# Reshaping a nanobody's contacts with an L-amino acid ligase domain

The target is the L-amino acid ligase C-terminal domain-containing protein from Chloroflexota, and the binder is a nanobody.

Target sequence: MILRHAIGEEVQSVERDTYAAGVMMIPIPSAGMLKAVKGVEEAEAVPLITGVEITAQLHHLLVPLPEGASYLGFIFARGDTPEAVEEAIRQAHSRLHFEIRREIPVLSMR

Starting nanobody sequence: DVQLVESGGGLVQPGGSLRLSCAASESISGIKLLAWYRQGPGEQRELVAVINRGGLTYYADSVKGRFTISRDNAKNMVYLLMSNLRPEDTAVYYCNRKPYGPWGQGTQVTVSS

Structure prediction before any mutation:
């Protein structure tokens, strides 16, 4: 987005290329039933994090990629450099805990 | 609950462009995530693109650089601009807030010469 502020003045703009942004699609770490999600507030408190959005459904069967086609949620960040943004996302992800109960395999799961 | 209705699909040649629309029955300004999914013939439904409330986006590797998701909170619309379409983009496209149902009817995109 470019905002021009001009009547006899130098044109001012707001440019997103003066900052970095990042996102992680939170991967499913293991197959099983999702029982709980913990650490969301801790993840949201990590500097540069602009959102932690859990989209996974409690008591739903999780199947990791590539067999599955789903994910647990997203972590968003914004900062001065790509490196700072990526580090913030990794820190936020490390604060999340997904309690997954591994099921005894049954034919209906496959 | 917010109802989301997809439209704008059609038949298009490879390399062509198409814009899909998703009309919401009520305000989307407070909805944290909005997304497009697609399901090709005989395939699982897959994530295509996500946009958060602040306008940050995520794209599947298969569409990055070719597709653009956007949202217009004033009009309660979500869009998917598809460019440089390929036959493998043929699918029913769905708009949703989450990776699970309920799903709408979707809108069919067919990329064929």
């Amino acid at each position: 987005m470019i905002l021009r502020h001009a009547i006899g003045e130098e044109v001012q703009s707001v440019e997103r290329d003066t900052y970095a942004a990042g996102v992680m699609m939170i991967p499913i770490p293991s197959a099983g039933m999702l029982k709980a999600v913990k650490g969301v507030e801790e993840a949201e408190a990590v500097p540069l994090i602009t959102g932690v959005e859990i989209t996974a459904q409690l008591h739903h069967l999780l199947v990791p990629l590539p067999e599955g086609a789903s994910y647990l949620g997203f972590i968003f960040a914004r900062g001065d450099t790509p490196e700072a943004v990526e580090e913030a996302i990794r820190q936020a992800h490390s604060r999340l805990h997904f309690e997954i109960r591994r099921e005894i395999p049954v034919l209906s799961m496959r | 609950d917010v109802q989301l209705v997809e439209s704008g699909g059609g038949l298009v040649q490879p390399g062509g462009s198409l814009r899909l629309s998703c009309a919401a029955s009520e305000s989307i300004s407070g909805i944290k995530l909005l997304a497009w999914y697609r399901q090709g013939p005989g395939e699982q439904r897959e994530l295509v693109a996500v946009i958060n409330r602040g306008g940050l986006t995520y794209y599947a590797d298969s569409v990055k650089g070719r597709f653009t998701i956007s949202r217009d909170n004033a009009k309660n619309m979500v869009y998917l601009l598809m460019s440089n379409l390929r036959p493998e983009d043929t699918a029913v496209y769905y708009c949703n807030r989450k990776p699970y149902g309920p799903w709408g009817q979707g809108t069919q995109v067919t990329v064929s010469s």

Every structure and every outcome described here was computed from a modelled interface, and none was measured in a laboratory. Residues are numbered sequentially along each chain.

Trial 1. The edits were K32H, N52W and T57L. In the starting design, the first baseline, the binder's Lys32 in CDR1 lay against the target's Glu53 and formed a salt bridge with it. In CDR2, Asn52 sat against the target's Phe76, while Thr57 only grazed Val23. The variant came out far behind in the prediction, so the baseline stayed as it was. The model gave no dependable placement for the new side chains. Histidine is less reliably charged than lysine, which may have weakened the pairing with Glu53, but the three edits cannot be separated.

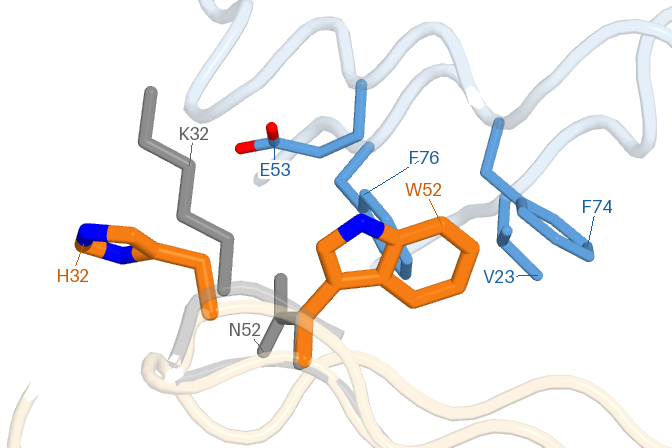
Close-up of K32H and N52W laid onto the earlier design's pose, with the old side chains in gray, the new ones in orange and the target's Val23, Glu53, Phe74 and Phe76 in blue. These views use one predicted model apiece and draw its polar contacts as dashes; some don't hold up in repeat predictions, and the text doesn't count them.

Trial 2. The edits were K32N, N52L and Y100S. Lys32 and Asn52 held the same places against Glu53 and Phe76, and Tyr100 in CDR3 rested on the target's Gln57. Predicted affinity fell sharply, and the baseline was kept. No trustworthy pose came back, so the new contacts are unknown. One likely factor is that asparagine carries no charge and cannot replace lysine's salt bridge to Glu53.

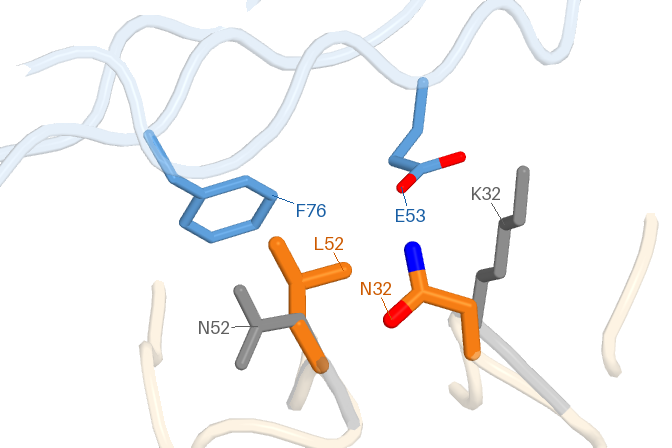
Close-up of K32N and N52L laid onto the earlier design's pose, with the target's Glu53 and Phe76.

Trial 3. The edits were N52D, P99E and Y100Q. Before the change, the binder's Asn52 touched Phe76, Pro99 in CDR3 sat against the target's Thr55 and Tyr71, and Tyr100 covered Gln57. This variant also landed far behind in the prediction, leaving the baseline in place. The model could not settle the interface. Two of the edits put negative charge beside aromatic target residues, a plausible handicap, though the trial does not show which edit mattered most.

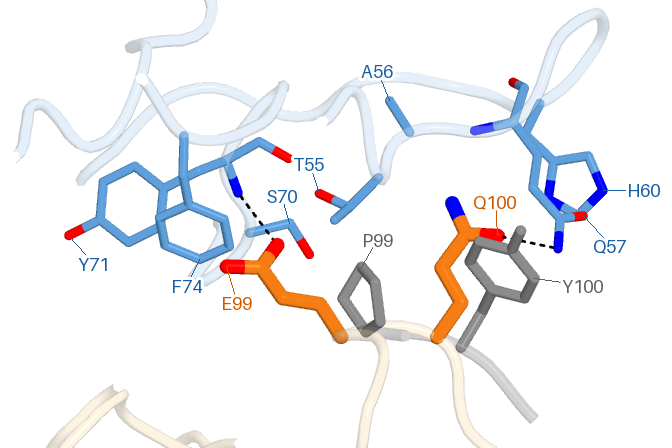
Close-up of P99E and Y100Q, with the target's Thr55, Ala56, Gln57, His60, Ser70, Tyr71 and Phe74.

Trial 4. The edits were K32R, G54L and Y58W. Lys32 held its salt bridge to Glu53, Gly54 in CDR2 had no steady contact with the target, and Tyr58, also in CDR2, lay against Val23, Met25 and Phe74. The variant came out ahead in the prediction, and all three edits were carried into a new baseline. Arg32 kept the salt bridge, Leu54 reached the target's Thr50, and Trp58 held all of tyrosine's contacts while adding Gln12. The pose shifted as well: Leu33 lost its contact with Phe74, and Gln44 lost a hydrogen bond to the backbone of Glu67. The larger side chains at 54 and 58 probably helped by covering more of the target, but the gain belongs to the set of three.

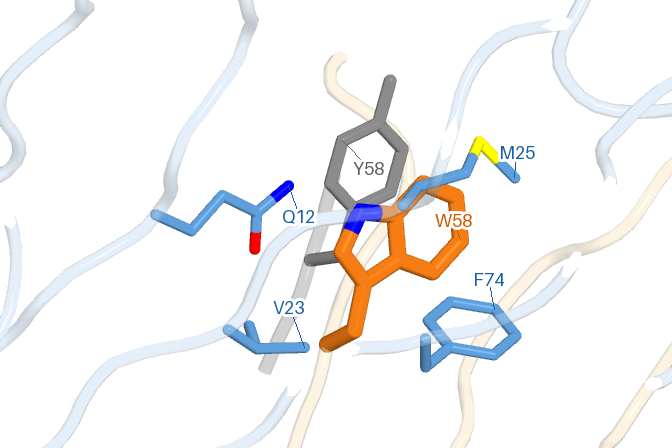
Close-up of Y58W, with the target's Gln12, Val23, Met25 and Phe74.

Trial 5. The edits were R32V, T57H and Y59H. In the new baseline, Arg32 paired with Glu53, Thr57 brushed Val23, and the backbone of Tyr59 in CDR2 made a hydrogen bond to the target's Gln12. The prediction dropped a long way, and the baseline did not change. The variant's contacts could not be read with any confidence. Valine has no charge to offer Glu53, which probably counted against it, although the two histidines may have contributed.

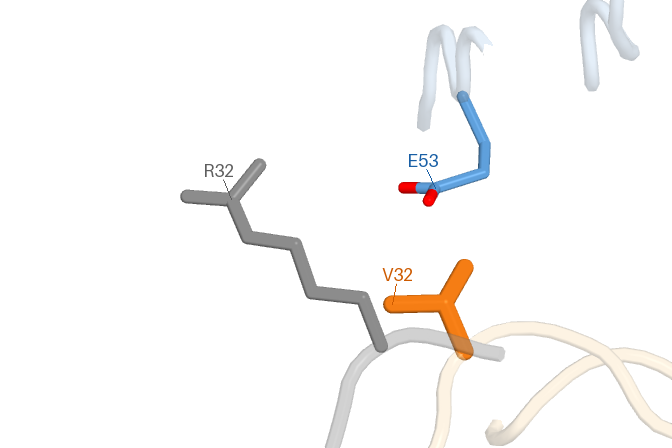
Close-up of R32V, with the target's Glu53.

Trial 6. The edits were L33R, L54I and Y100F. Leu33 in CDR1 sat against the target's Glu53 and Phe76, Leu54 touched Thr50, and Tyr100 rested on Gln57. Predicted affinity was much lower, so the baseline stood. Again the model offered no pose firm enough to interpret. Swapping a nonpolar leucine for a charged arginine beside Phe76 is one possible cause, while the two milder edits remain untested on their own.

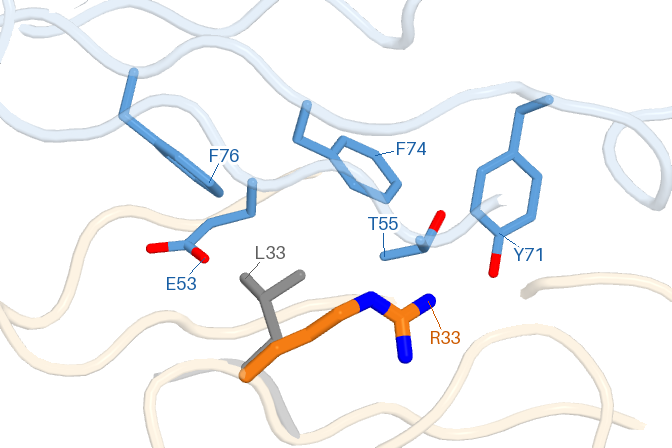
Close-up of L33R laid onto the earlier design's pose, with the target's Glu53, Thr55, Tyr71, Phe74 and Phe76.

Trial 7. The edits were N52S, W58Y and G101P. Asn52 lay on Phe76, Trp58 spanned Gln12, Val23, Met25 and Phe74, and Gly101 in CDR3 had no lasting contact. The variant finished far behind in the prediction, and the baseline was retained. Its interface was too uncertain to describe. Serine and tyrosine are both smaller than the residues they replaced, so lost coverage may be part of the story, but a new proline in CDR3 came along with them.

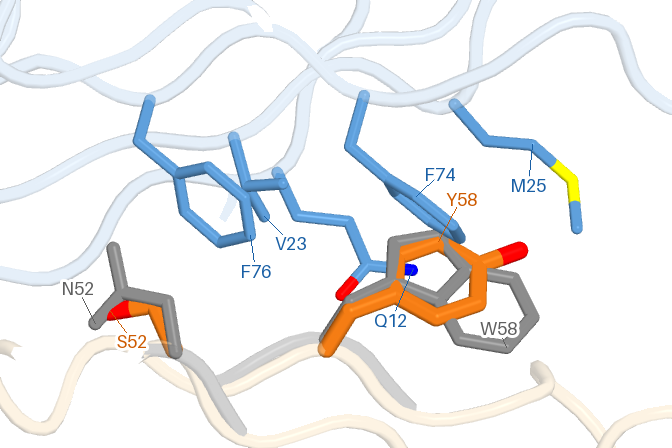
Close-up of N52S and W58Y laid onto the earlier design's pose, with the target's Gln12, Val23, Met25, Phe74 and Phe76.

Trial 8. The edits were G30N, R32K and W58Y. Gly30 in CDR1 had no steady contact, Arg32 was paired with Glu53, and Trp58 covered its four target residues. The variant came out behind in the prediction, by a plain margin rather than a large one, and the baseline was kept. Asn30 still touched nothing steadily, and Lys32 preserved the salt bridge. Tyr58 kept Val23, Met25 and Phe74 but lost Gln12, while Leu33 regained Phe74. The smaller ring at 58 is a reasonable suspect, though it was not tested alone.

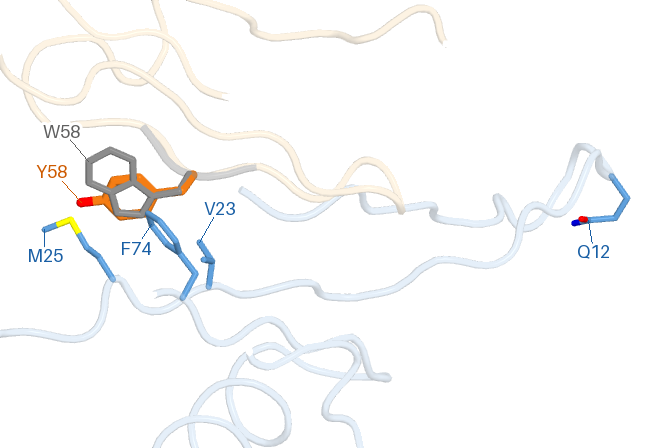
Close-up of W58Y, with the target's Gln12, Val23, Met25 and Phe74.

Trial 9. The edits were L56M, Y59N and P99A. Leu56 in CDR2 sat against Phe76, Tyr59 gave its backbone hydrogen bond to Gln12, and Pro99 touched Thr55 and Tyr71. Predicted affinity fell by a large amount, leaving the baseline unchanged. Met56 actually gained ground, meeting Thr50, Phe76 and Ala77. Elsewhere the pose moved: Asn59 made no steady contact, Ala99 kept only Thr55, and the binder's Tyr37 lost its hydrogen bond to the target's Tyr71. Those losses may have outweighed methionine's extra reach.

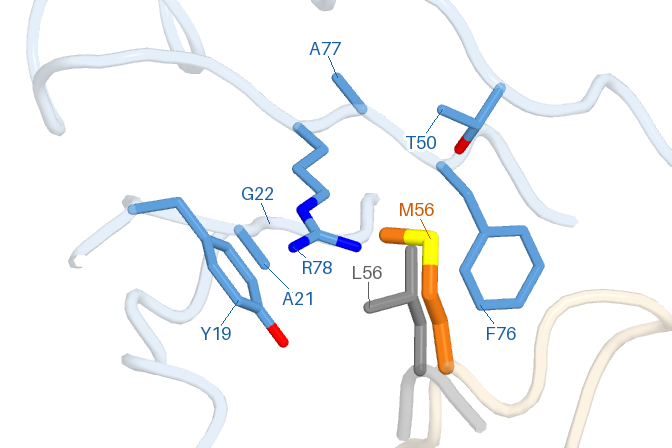
Close-up of L56M, with the target's Tyr19, Ala21, Gly22, Thr50, Phe76, Ala77 and Arg78.

Trial 10. The edits were R32K, L33S and W58T. Arg32 paired with Glu53, Leu33 covered Glu53 and Phe76, and Trp58 lay across Gln12, Val23, Met25 and Phe74. The variant was predicted to be far weaker, and the baseline remained. No reliable arrangement emerged from the model. Serine and threonine are smaller and more polar than leucine and tryptophan, so a loss of nonpolar surface at 33 and 58 is the likeliest reading.

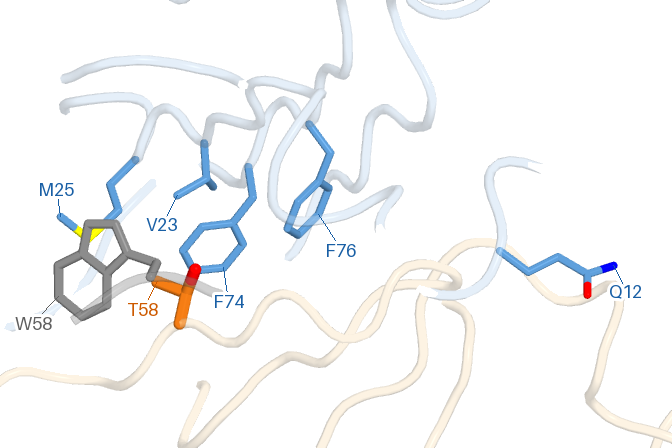
Close-up of W58T, with the target's Gln12, Val23, Met25, Phe74 and Phe76.

Trial 11. The edits were Y59G, P99D and Y100F. Tyr59 supplied a backbone hydrogen bond to Gln12, Pro99 touched Thr55 and Tyr71, and Tyr100 sat on Gln57. The prediction put this variant well behind, and the baseline carried on. Its contacts could not be resolved. Aspartate brings a negative charge to a spot where proline had met the ring of Tyr71, which may have hurt, but the effects of the three edits are tangled together.

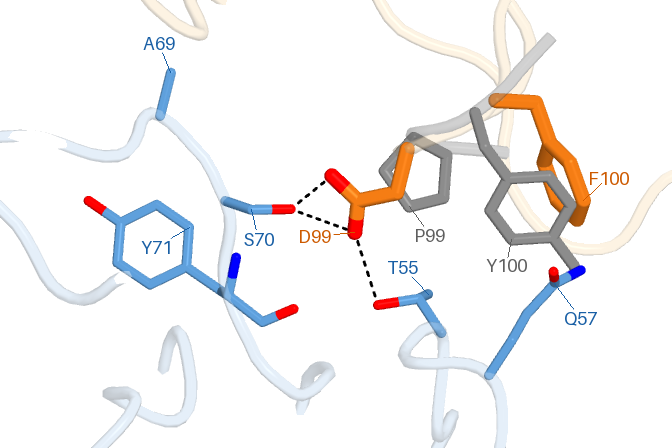
Close-up of P99D and Y100F, with the target's Thr55, Gln57, Ala69, Ser70 and Tyr71.

Trial 12. The edits were L56I, T57A and K98L. Leu56 touched Phe76, Thr57 merely skimmed Val23, and Lys98 in CDR3 had no steady contact. Predicted affinity rose, and this variant became the baseline with all three edits. Ile56 met Ala21 as well as Phe76, Ala57 still skimmed Val23, and Leu98 came lightly against Thr55 and Phe74. The pose also shifted, costing Leu47 its contact with Phe74 and Tyr100 its contact with Gln57. Trading a charged lysine for a nonpolar leucine near Phe74 may have helped, but with contacts both won and lost, the gain is not fully explained.

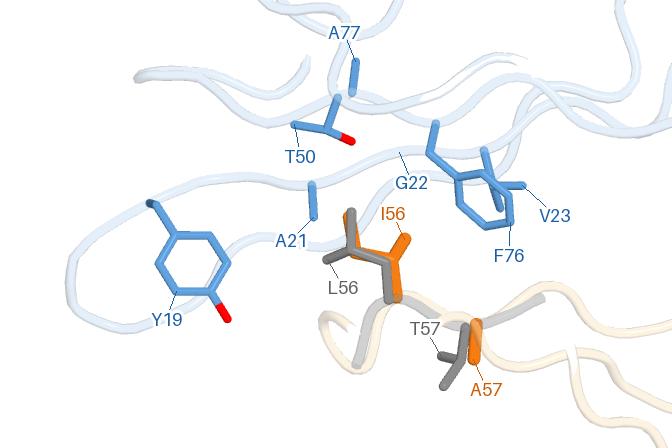
Close-up of L56I and T57A, with the target's Tyr19, Ala21, Gly22, Val23, Thr50, Phe76 and Ala77.

Trial 13. The edits were R32N, L54F and Y100W. Arg32 held its salt bridge to Glu53, Leu54 touched Thr50, and Tyr100 no longer had a steady partner. The variant came out far behind in the prediction, so the baseline was left alone. Asn32 managed a hydrogen bond to Glu53, but Phe54 lost Thr50 and Trp100 found nothing steady. An uncharged hydrogen bond is probably a poor substitute for the salt bridge, and the loss at 54 may have added to the deficit.

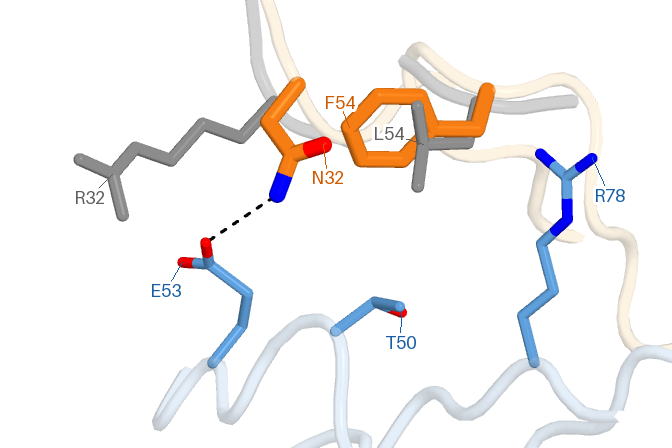
Close-up of R32N and L54F, with the target's Thr50, Glu53 and Arg78.

Trial 14. The edits were R32S, L33Y and P99V. Arg32 and Leu33 both met Glu53, Leu33 also covered Phe76, and Pro99 now just skimmed Thr55 and Gln57. A large drop in predicted affinity followed, and the baseline was not replaced. Ser32 lost Glu53 altogether. Tyr33 kept both of leucine's contacts, Val99 moved onto Glu53, Leu98 pressed on Glu53 and Thr55, and Leu47 regained Phe74. Since so many contacts were kept or gained, the missing charge at 32 is the most plausible weakness.

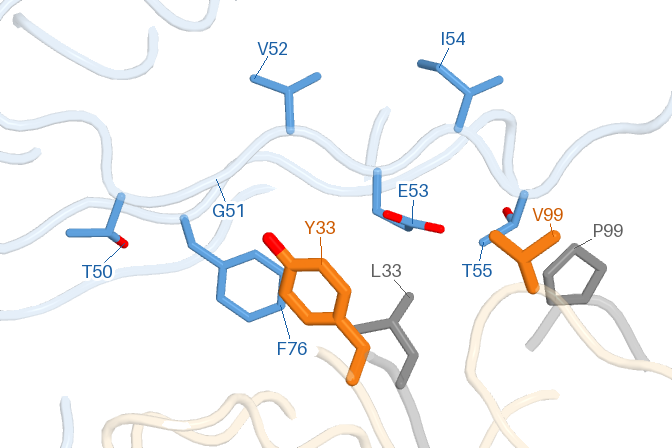
Close-up of L33Y and P99V, with the target's Thr50, Gly51, Val52, Glu53, Ile54, Thr55 and Phe76.

Trial 15. The edits were Y59R, L98F and P99F. In this baseline Tyr59 had no steady contact, Leu98 lightly met Thr55 and Phe74, and Pro99 skimmed Thr55 and Gln57. The variant fell far behind in the prediction, and the baseline held. Yet Arg59 made a backbone hydrogen bond to Gln12, Phe98 sat more firmly on Thr55 and Phe74, and Phe99 pressed against Thr55. The contacts alone do not explain the result.

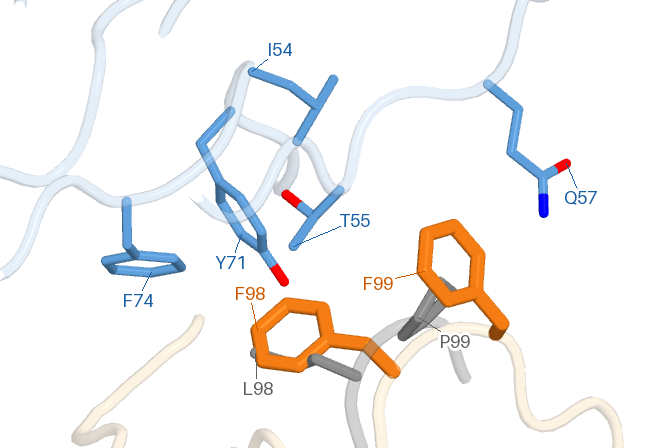
Close-up of L98F and P99F, with the target's Ile54, Thr55, Gln57, Tyr71 and Phe74.

Trial 16. The edits were R32D, W58Y and P99Y. Arg32 was paired with Glu53, Trp58 covered Val23, Met25 and Phe74, and Pro99 made only its light contacts with Thr55 and Gln57. The prediction was far lower, and the baseline went forward unaltered. The model did not commit to an interface. Aspartate would set one negative charge near another at Glu53, so repulsion is a natural suspect, with the other two edits as possible contributors.

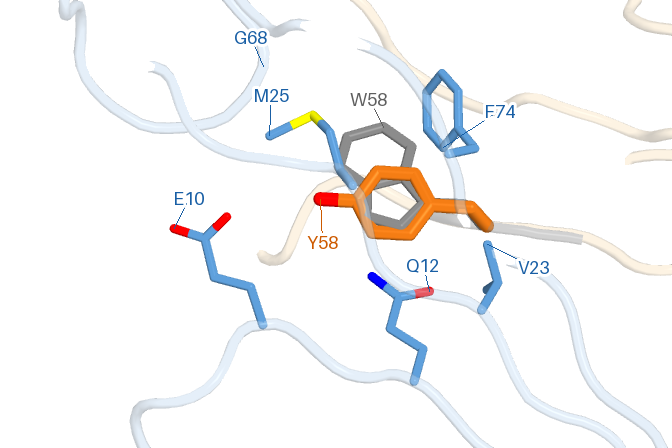
Close-up of W58Y laid onto the earlier design's pose, with the target's Glu10, Gln12, Val23, Met25, Gly68 and Phe74.

Trial 17. The edits were V50F, L54S and Y59N. Val50 in CDR2 lay against Phe74, Leu54 touched Thr50, and Tyr59 had no steady contact. Predicted affinity fell steeply, and the baseline was kept. Where the new side chains would sit remained unclear. Phenylalanine is much bulkier than valine and may not fit at 50, while serine gives up leucine's nonpolar surface at 54. The trial cannot choose between these explanations.

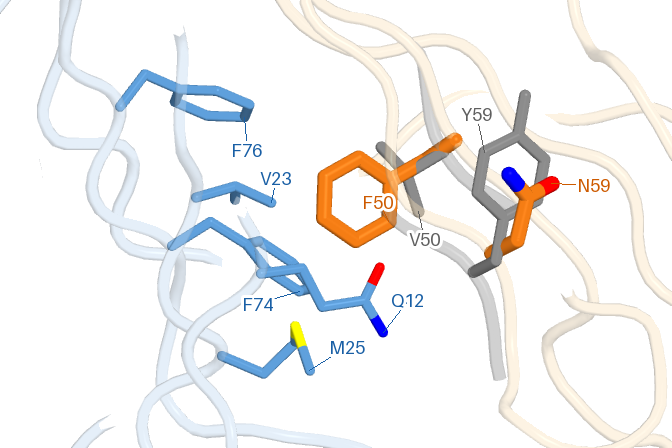
Close-up of V50F and Y59N, with the target's Gln12, Val23, Met25, Phe74 and Phe76.

Trial 18. The edits were L33F, N52G and P99G. Leu33 covered Glu53 and Phe76, Asn52 also sat on Phe76, and Pro99 grazed Thr55 and Gln57. This variant came out far behind in the prediction, so the baseline from trial 12 stood. The modelled interface was again too unsure to read. Glycine has no side chain with which to reach Phe76, a probable cost at 52, although the edits at 33 and 99 may also have mattered.

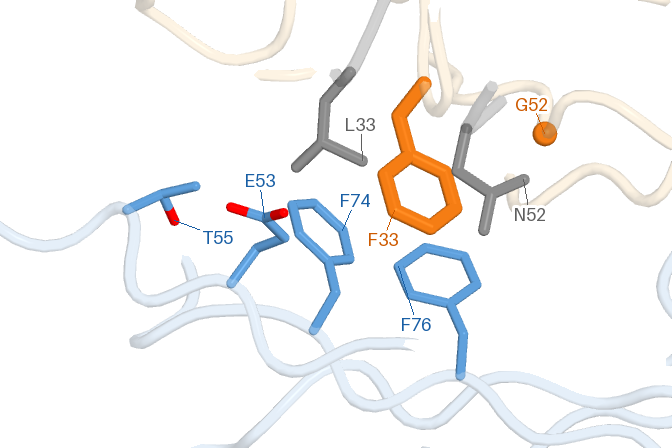
Close-up of L33F and N52G, with the target's Glu53, Thr55, Phe74 and Phe76.

The overall best was therefore the trial 12 design, which carries K32R, G54L, L56I, T57A, Y58W and K98L relative to the start. It was predicted to be far better than the starting nanobody, with moderate confidence in its modelled interface.

Final nanobody sequence: DVQLVESGGGLVQPGGSLRLSCAASESISGIRLLAWYRQGPGEQRELVAVINRLGIAWYADSVKGRFTISRDNAKNMVYLLMSNLRPEDTAVYYCNRLPYGPWGQGTQVTVSS

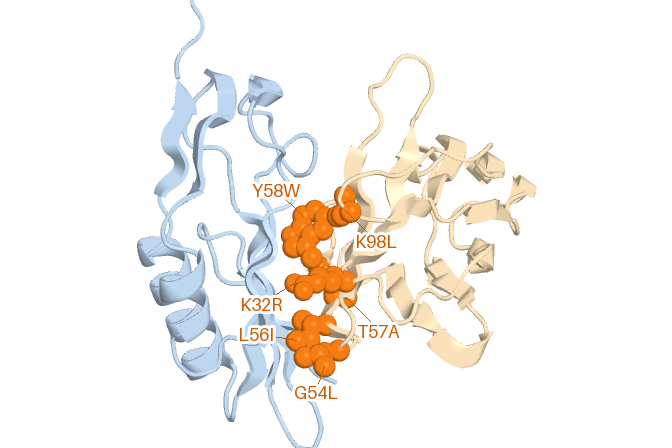
The whole final complex, with the target in pale blue, the binder in pale orange and the side chains that differ from the start as orange spheres.

## What this target wants from a binder

The predictions favor a positively charged side chain at binder position 32, facing the target's Glu53. Arginine and lysine both kept the salt bridge, and arginine is in the best design, but the two were never compared alone. Every variant with histidine, asparagine, valine, serine or aspartate there fell far behind, always alongside other edits.

Around that charge, the predictions favor a mostly nonpolar surface from CDR1 and CDR2. Leucine at 33 serves Glu53 and Phe76, valine at 50 meets Phe74, and isoleucine at 56 reaches Ala21 and Phe76. A broad aromatic at 58, with tryptophan in the best design, covers Val23, Met25 and Phe74. Leucine at 54 adds Thr50, and no replacement tried there held up. Asparagine at 52 is the polar exception: it sits on Phe76, and larger, smaller and charged substitutes all appeared in variants that lost badly.

CDR3 is harder to read. Leucine at 98 arrived with a gain, whereas phenylalanine there came with a large loss despite firmer contacts. Proline at 99 and tyrosine at 100 are best left alone, since every variant that changed them fell far behind, even though their own contacts in the best design are slight or absent.

The things to avoid are removing the positive charge at 32, placing negative charge at 32, 52 or 99, and shrinking the side chain at 58. More contact is not enough by itself, as trials 9 and 15 showed. Because the edits always came in threes, these are leanings of the predictions, and single-edit comparisons would be needed to firm them up.